# Reading the interface between a minibinder and a C2 domain-containing protein

The binder covers a surface of strands and adjoining loops on a C2 domain-containing protein from the olive family, Oleaceae. That surface mixes exposed backbone with charged, polar and nonpolar side chains. The binder, 63 residues long, meets it with strands and loops of its own.

Target sequence, possibly one domain of the protein: MVEEEPRAYLSVRLILARDIDGATMNLNGYRRRYQAILWVCPGDEYITDIAFGLPNPCWNCTSQFSIGIYEPYFLHVEVYRIGSKLDPGTSNGIVLVGKTRIPVPKLDHKICGSYVLVRPNYDAASGSGCIAEGQVVIGMETGRL

Starting binder: RVTITDEHLEEARKAYEEEPGKKVKFKDPDGKEFILSMEYDEDTNVVVLYLEHKGRRSKLAVN

Co-folded model of the target and the binder:
């Protein structure tokens, strides 16, 4: 008797990041480690495996999210570098490399695109704004469950 | 890499209000040129901000 809200899925393929983390090449041959976190609704996050290497780490992974069909949804993607004592420039732990907030396509649509990663401009001299550096290549498909 | 200021974003918003899709050229503090534009995206039913730098146009979300 209770009518359930019509449900949709969002299928996300995170292929790779491109031109990220403009730090100089690693001095000791250390392959930098990158992990992404993806979500639509807080508390339902997909965390990727670690991808290695500047500047184009590749995950080529797929995740699915359950969404409704009556409001706009956004996919959040955050890319982090995982620090290491073997790479002293990263020994400060996990650092946000960039993030993006991607509108989810209409129901029964499939899109693929390159989305700019942004991060806060931590150099207070600018006062505000952001740094746009690198992109993620992401495919998204919506459908009915 | 380009640095996008709040003033750049406000100018892009004003350009959208005048004419959706209107491109606005900027230079960042390092002298790098880029273009911002905002337009309605039919695949997602929202207004999307685009960044064009070195001839490549990509979707940008700042929030």
């Amino acid at each position: 008797m209770v009518e359930e809200e019509p449900r949709a899925y969002l299928s996300v393929r995170l292929i790779l990041a491109r031109d990220i983390d403009g730090a100089t090449m690693n001095l000791n041959g250390y392959r930098r480690r990158y992990q992404a976190i993806l979500w639509v609704c807080p508390g339902d996050e997909y965390i990727t495996d670690i991808a290695f290497g500047l500047p184009n780490p590749c995950w080529n992974c797929t995740s699915q999210f359950s969404i409704g069909i009556y409001e706009p949804y956004f996919l959040h993607v955050e890319v982090y570098r995982i620090g290491s004592k073997l790479d002293p420039g990263t020994s400060n732990g996990i650092v946000l490399v960039g993030k993006t907030r991607i509108p989810v396509p209409k129901l029964d649509h499939k899109i693929c695109g390159s989305y700019v990663l942004v991060r806060p401009n931590y150099d207070a001299a600018s006062g505000s704004g952001c740094i746009a550096e690198g992109q993620v290549v992401i495919g998204m498909e919506t459908g009915r469950l | 890499r380009v640095t996008i200021t709040d003033e750049h974003l406000e100018e892009a918003r004003k350009a959208y209000e005048e004419e959706p899709g209107k491109k606005v050229k900027f230079k960042d503090p390092d002298g790098k040129e880029f273009i911002l534009s905002m337009e309605y995206d039919e695949d997602t039913n929202v207004v999307v901000l685009y960044l064009e730098h070195k001839g490549r146009r990509s979707k940008l979300a700042v929030n």

Every structure and every effect on binding described here comes from computation rather than experiment. Each candidate is made from the template, the best design so far, and compared with it. All changes are in the binder.

## 1. V2->I and D43->H

True or false: with V2->I and D43->H, the candidate is predicted to bind about as well as the template? False; it is predicted to bind worse.

In the binder's first strand, I2 keeps the backbone hydrogen bond to target A132, and neighbouring T3 gains contact with target I131. Loop residue H43 keeps its backbone bond to target K106 but no longer rests against target I111, while binder N45 loses contact with K106. The lost packing may explain the result, though the changes are not tested separately. Neither is kept.

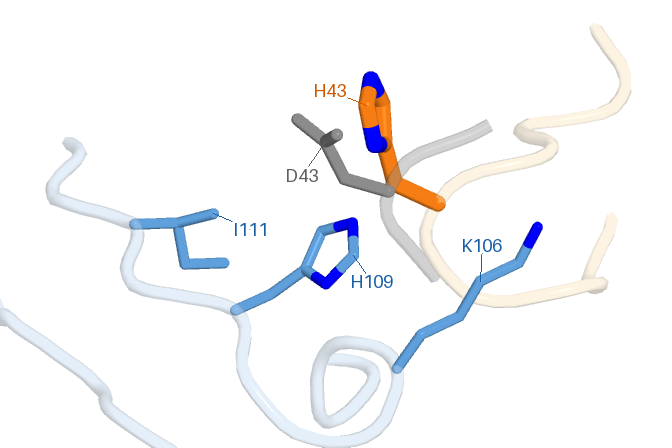
D43->H near target K106, H109 and I111, with the old side chain gray, the new one orange and target residues blue. Only one of the repeated predictions is pictured each time, with dashes for its possible hydrogen bonds; the text goes by what most predictions agree on, which may be fewer bonds.

## 2. E42->D and N45->D

What happens to binding with E42->D and N45->D? It is predicted to improve.

Binder E42, in a loop, already makes a backbone hydrogen bond to target K106, and binder N45, in the fourth strand, lies against that lysine. The aspartates preserve these contacts and each forms a salt bridge with it. Elsewhere, binder R56 gains a salt bridge to target D19 and a hydrogen bond to target Q135. Negative charge around the lysine plausibly helps, though neither change can take sole credit. This candidate becomes the template.

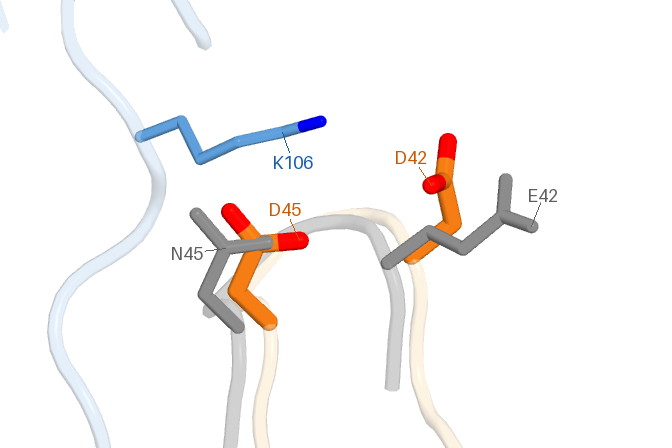
E42->D and N45->D beside target K106.

## 3. R56->N and N63->F

Do R56->N and N63->F damage binding? They do; predicted binding suffers.

In the binder's fifth strand, the shorter, neutral N56 gives up arginine's links to target D19 and Q135 and finds no lasting partner. Binder residue 63 only grazes target R101, before and after. The lost polar contacts may matter, but the phenylalanine could also be responsible. The template stays.

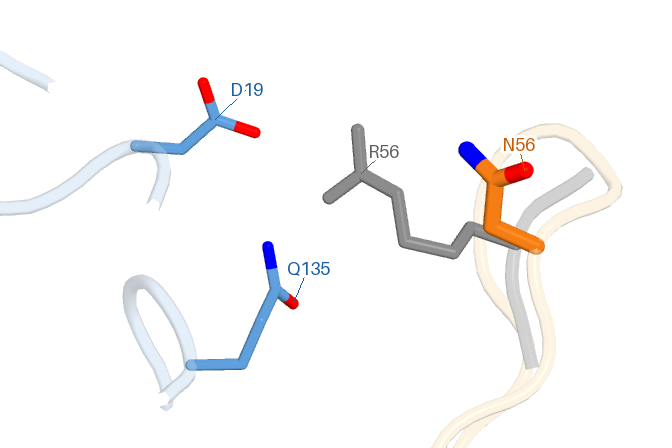
R56->N with target D19 and Q135.

## 4. K59->T and L60->G

Is the pair K59->T and L60->G affinity-enhancing, affinity-reducing or neutral? Affinity-reducing, by prediction.

In the fifth strand, T59 retains contact with target Y115 and backbone pairing with target V116, and extends that pairing to target S114. In the following loop, glycine removes the leucine side chain that leans on target V116. Losing this nonpolar cover is a plausible cause, although it is not isolated. Both changes are dropped.

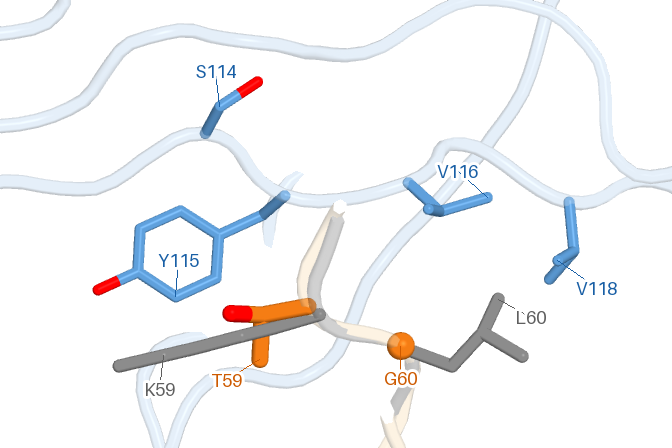
K59->T and L60->G with target S114, Y115, V116 and V118.

## 5. A61->E

Does A61->E gain or lose affinity relative to the template? It is predicted to lose affinity.

This loop alanine sits against target R101. Glutamate keeps the contact and adds a salt bridge, so the contacts alone do not explain the loss. Perhaps stripping water from the carboxylate costs more than the bridge returns. The template keeps A61.

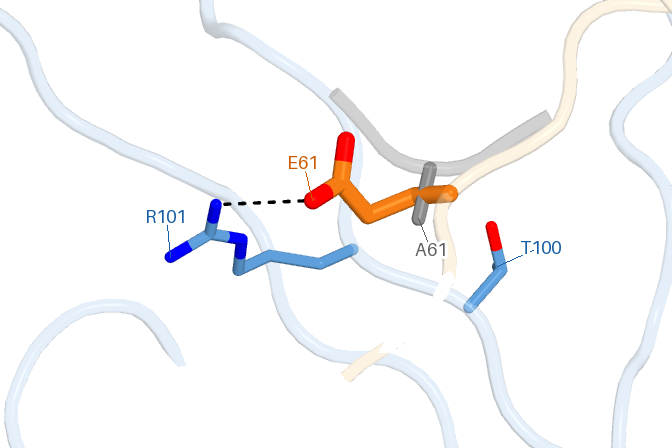
A61->E beside target T100 and R101.

## 6. D43->I and R56->N

True or false: D43->I with R56->N leaves binding about equal to the template's? True; the two are predicted to bind about equally.

Loop residue I43 preserves the backbone bond to target K106 and the packing against target H109 and I111, and also reaches target P105. Binder N56 again loses target D19 and Q135. A nonpolar gain may offset a polar loss, or both may matter little. Neither change is carried forward.

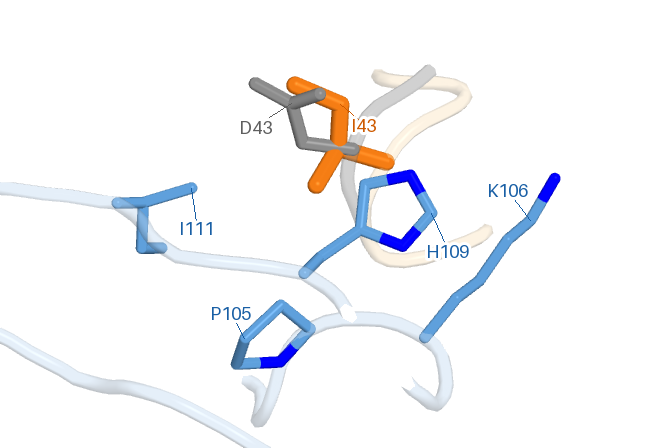
D43->I among target P105, K106, H109 and I111.

## 7. D43->E

What does D43->E do to binding? Predicted binding gets weaker.

Glutamate keeps the charge, the backbone bond to target K106 and the contact with target I111, but loses target H109. Since only side-chain length differs, fit appears to matter at this loop position, and negative charge alone is not enough. D43 stays.

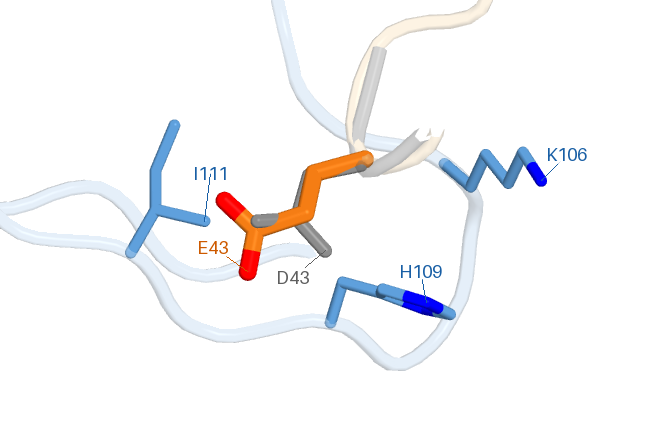
D43->E with target K106, H109 and I111.

## 8. D6->H and D45->W

Do D6->H and D45->W harm binding? They do; predicted binding suffers greatly.

In the template, helix residue D6 only skims target S128 and G129, whereas D45 forms a salt bridge with target K106. The candidate cannot be placed reliably on the target, so its contacts are unknown. Replacing the lysine's small acidic partner with a bulky ring is the likelier cause, but H6 may contribute. Both changes are discarded.

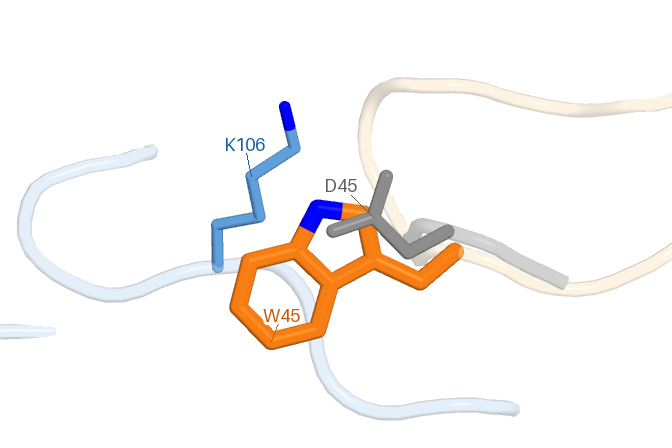
D45->W beside target K106.

## 9. D6->E

Should D6->E be classed as enhancing, reducing or neutral for affinity? Neutral, as modelled.

In the binder's first helix, glutamate gives up aspartate's faint contact with target S128 and G129. The hydrogen bond from binder R56 to target Q135 also disappears. Neither interaction seems to carry much weight. The template is unchanged.

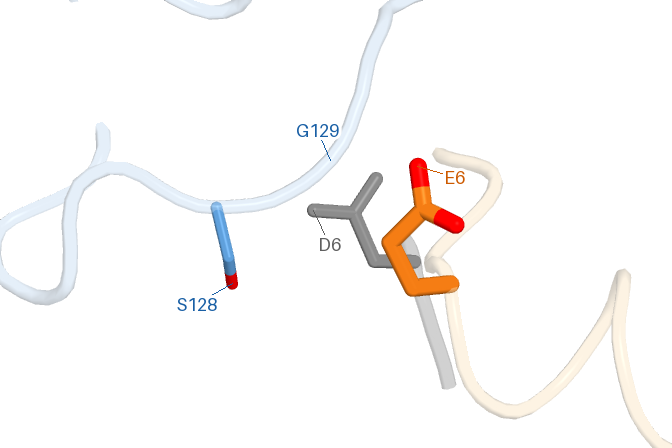
D6->E with target S128 and G129.

## 10. D45->K

Is affinity gained or lost with D45->K? A large loss is predicted.

Binder D45 lies against target K106 and pairs with its charge. Lysine removes that pairing and would put two positive charges together. No dependable model of the complex emerges, so repulsion is an inference, but this single change shows how sensitive the position is. D45 stays.

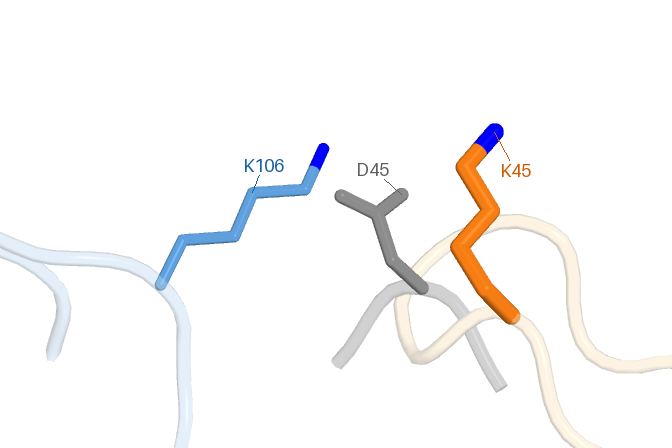
D45->K beside target K106.

## 11. R1->G

True or false: the R1->G candidate and the template bind about equally? False; the candidate is predicted to bind better.

At the binder's N terminus, arginine contacts target I131 and E133 but brings its positive charge close to target R119. Glycine merely brushes target A132 and E133. Relief from repulsion probably outweighs the lost packing. This candidate becomes the template.

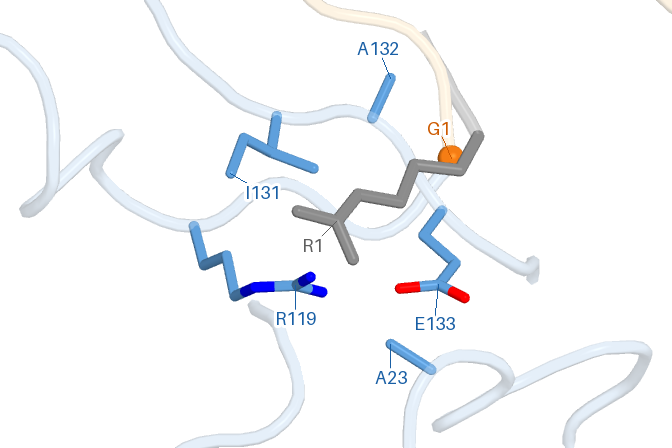
R1->G with target A23, R119, I131, A132 and E133.

## 12. S58->H

How does binding respond to S58->H? Hardly at all; it is predicted to stay roughly the same.

In the fifth strand, serine touches target S114 and hydrogen-bonds to it. Histidine keeps the bond and shifts its packing to target V116 and Q135, while binder D45 loses its salt bridge to target K106. These effects may cancel. The template keeps S58.

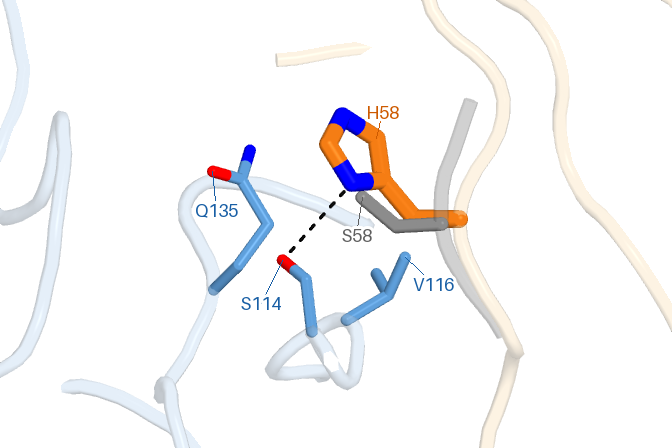
S58->H with target S114, V116 and Q135.

## 13. D43->S and L51->P

Is binding damaged by D43->S and L51->P? It is, and the predicted damage is severe.

In the template, D43 contacts target K106, H109 and I111, and L51, in the fourth strand, meets target V116. The candidate's placement is too uncertain to interpret. Proline lacks a backbone NH and often disrupts strands, so it may distort the binder's sheet, although serine could also cost packing. Neither is kept.

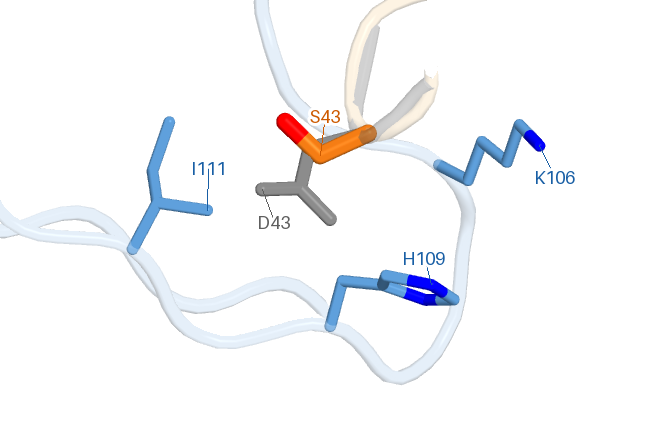
D43->S with target K106, H109 and I111.

## 14. V46->W

Does V46->W enhance affinity, reduce it or act neutrally? It is predicted to be neutral.

This fourth-strand valine rests on target P103. Tryptophan keeps that contact and extends to target P72 and F74. There is evidently room for a large ring, but the contacts do not explain why its wider reach brings no benefit. V46 stays.

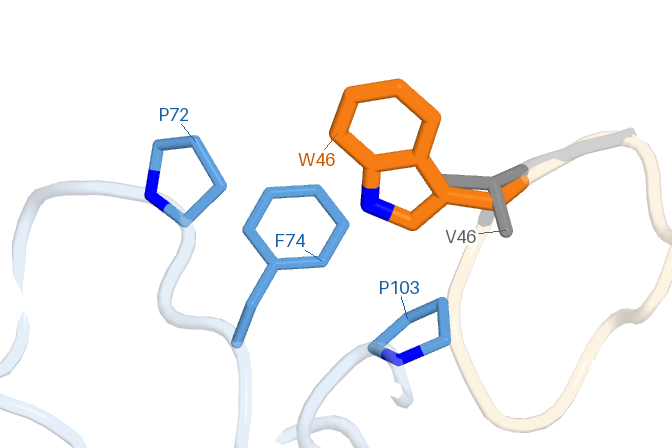
V46->W with target P72, F74 and P103.

## 15. A61->F

Compared with the template, does A61->F lose or gain affinity? A large gain is predicted.

Alanine contacts only target R101, while phenylalanine spreads from the same loop position across target R101, I102, P103 and Y115. The ring probably covers a largely nonpolar patch that alanine is too small to reach, which could also explain why glutamate fares poorly here. This candidate becomes the template.

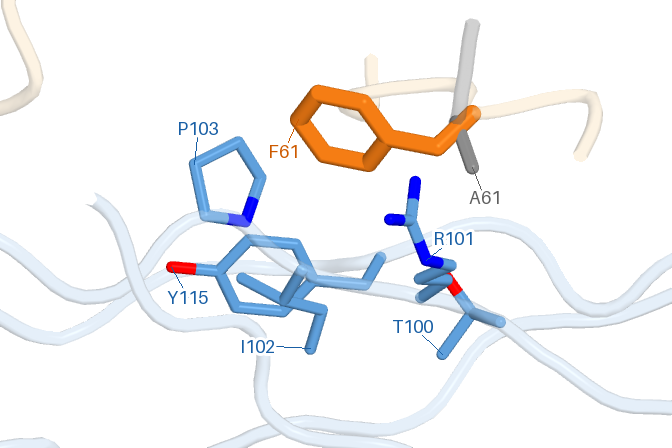
A61->F with target T100, R101, I102, P103 and Y115.

## 16. T3->Y

True or false: the T3->Y candidate roughly matches the template in binding? True, according to the prediction.

In the first strand, threonine makes only glancing contact with target N121, C130 and I131. Tyrosine lies against target N121 and G129 and hydrogen-bonds to the backbone of target S128. These partners all sit in loops, whose flexibility may limit the benefit. The change is not adopted.

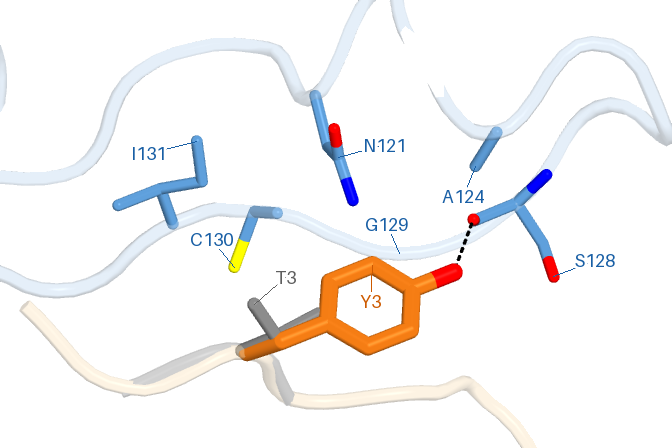
T3->Y with target N121, A124, S128, G129, C130 and I131.

## 17. T44->D

What becomes of binding with T44->D? It is predicted to get much weaker.

Loop residue T44 nestles against target P103 and P105. With aspartate, no trustworthy bound arrangement is found. A carboxylate probably suits those nonpolar rings poorly, and it would crowd more negative charge among binder D42, D43 and D45. T44 stays.

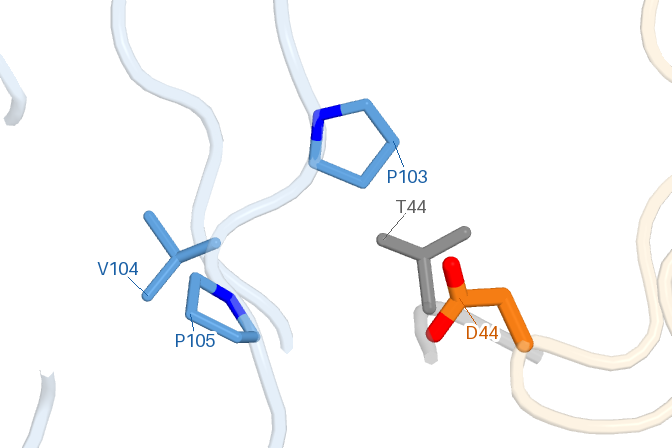
T44->D with target P103, V104 and P105.

## 18. K59->Y and N63->D

Do K59->Y and N63->D impair binding? They do not; predicted binding holds steady.

In the fifth strand, Y59 keeps lysine's contacts with target S114, Y115 and V116, adds packing against target R101, I102 and P103, and hydrogen-bonds to the R101 backbone. Terminal D63 trades a faint contact with target R101 for a salt bridge to target K99, and binder V62 reaches target C130.

However, binder F61 loses target I102 and P103, and binder R56 loses target Q135. The two aromatic rings seem to compete for one patch. Neither change is kept.

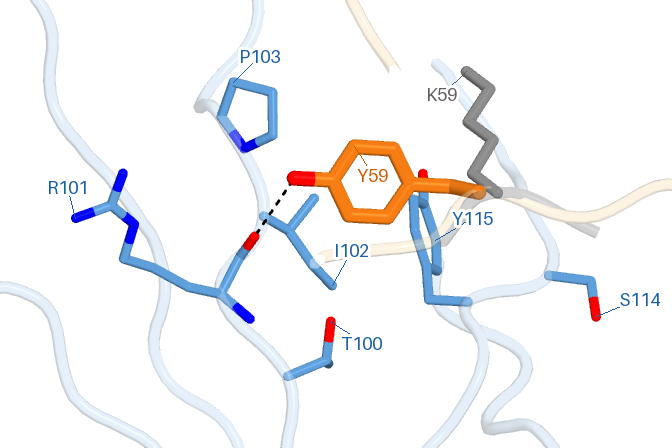
K59->Y with target T100, R101, I102, P103, S114 and Y115.

## What the target wants from a binder

The best design is candidate 15, which carries R1->G, E42->D, N45->D and A61->F. It is predicted to bind far better than the start, and its interface is modelled with confidence.

Final binder: GVTITDEHLEEARKAYEEEPGKKVKFKDPDGKEFILSMEYDDDTDVVVLYLEHKGRRSKLFVN

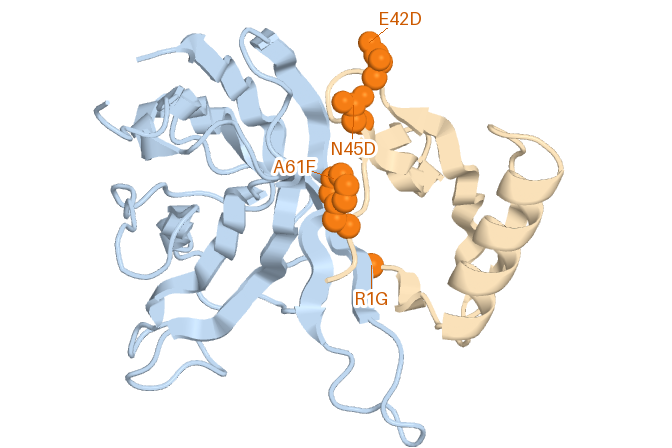
The whole final complex, with the target pale blue, the binder pale orange and side chains that differ from the start as orange spheres.

The predictions favor a binder that pairs its backbone with the target's strands: binder V2 and I4 with target A132 and C130, and binder K59 with target S114 and V116. On that frame, the clearest gain comes from phenylalanine at binder position 61, covering target R101, I102, P103 and Y115. Around target K106, they favor aspartates at binder positions 42 and 45, a side chain at 43 that fits against target H109 and I111, and uncharged threonine at 44 against the target's prolines. Binder leucines 51 and 60 cover target V116 and seem worth keeping, though each is altered only alongside another change.

The predictions argue against arginine at binder position 1, near target R119, where glycine does better. They also disfavor lysine at 45, acids at 44 or 61, glutamate at 43 and, less certainly, a bulky ring at 45 or proline at 51. Larger side chains at 3, 46, 58 and 59 reach more of the target without improving predicted binding, so added bulk appears to pay only where it suits a patch that is not already covered.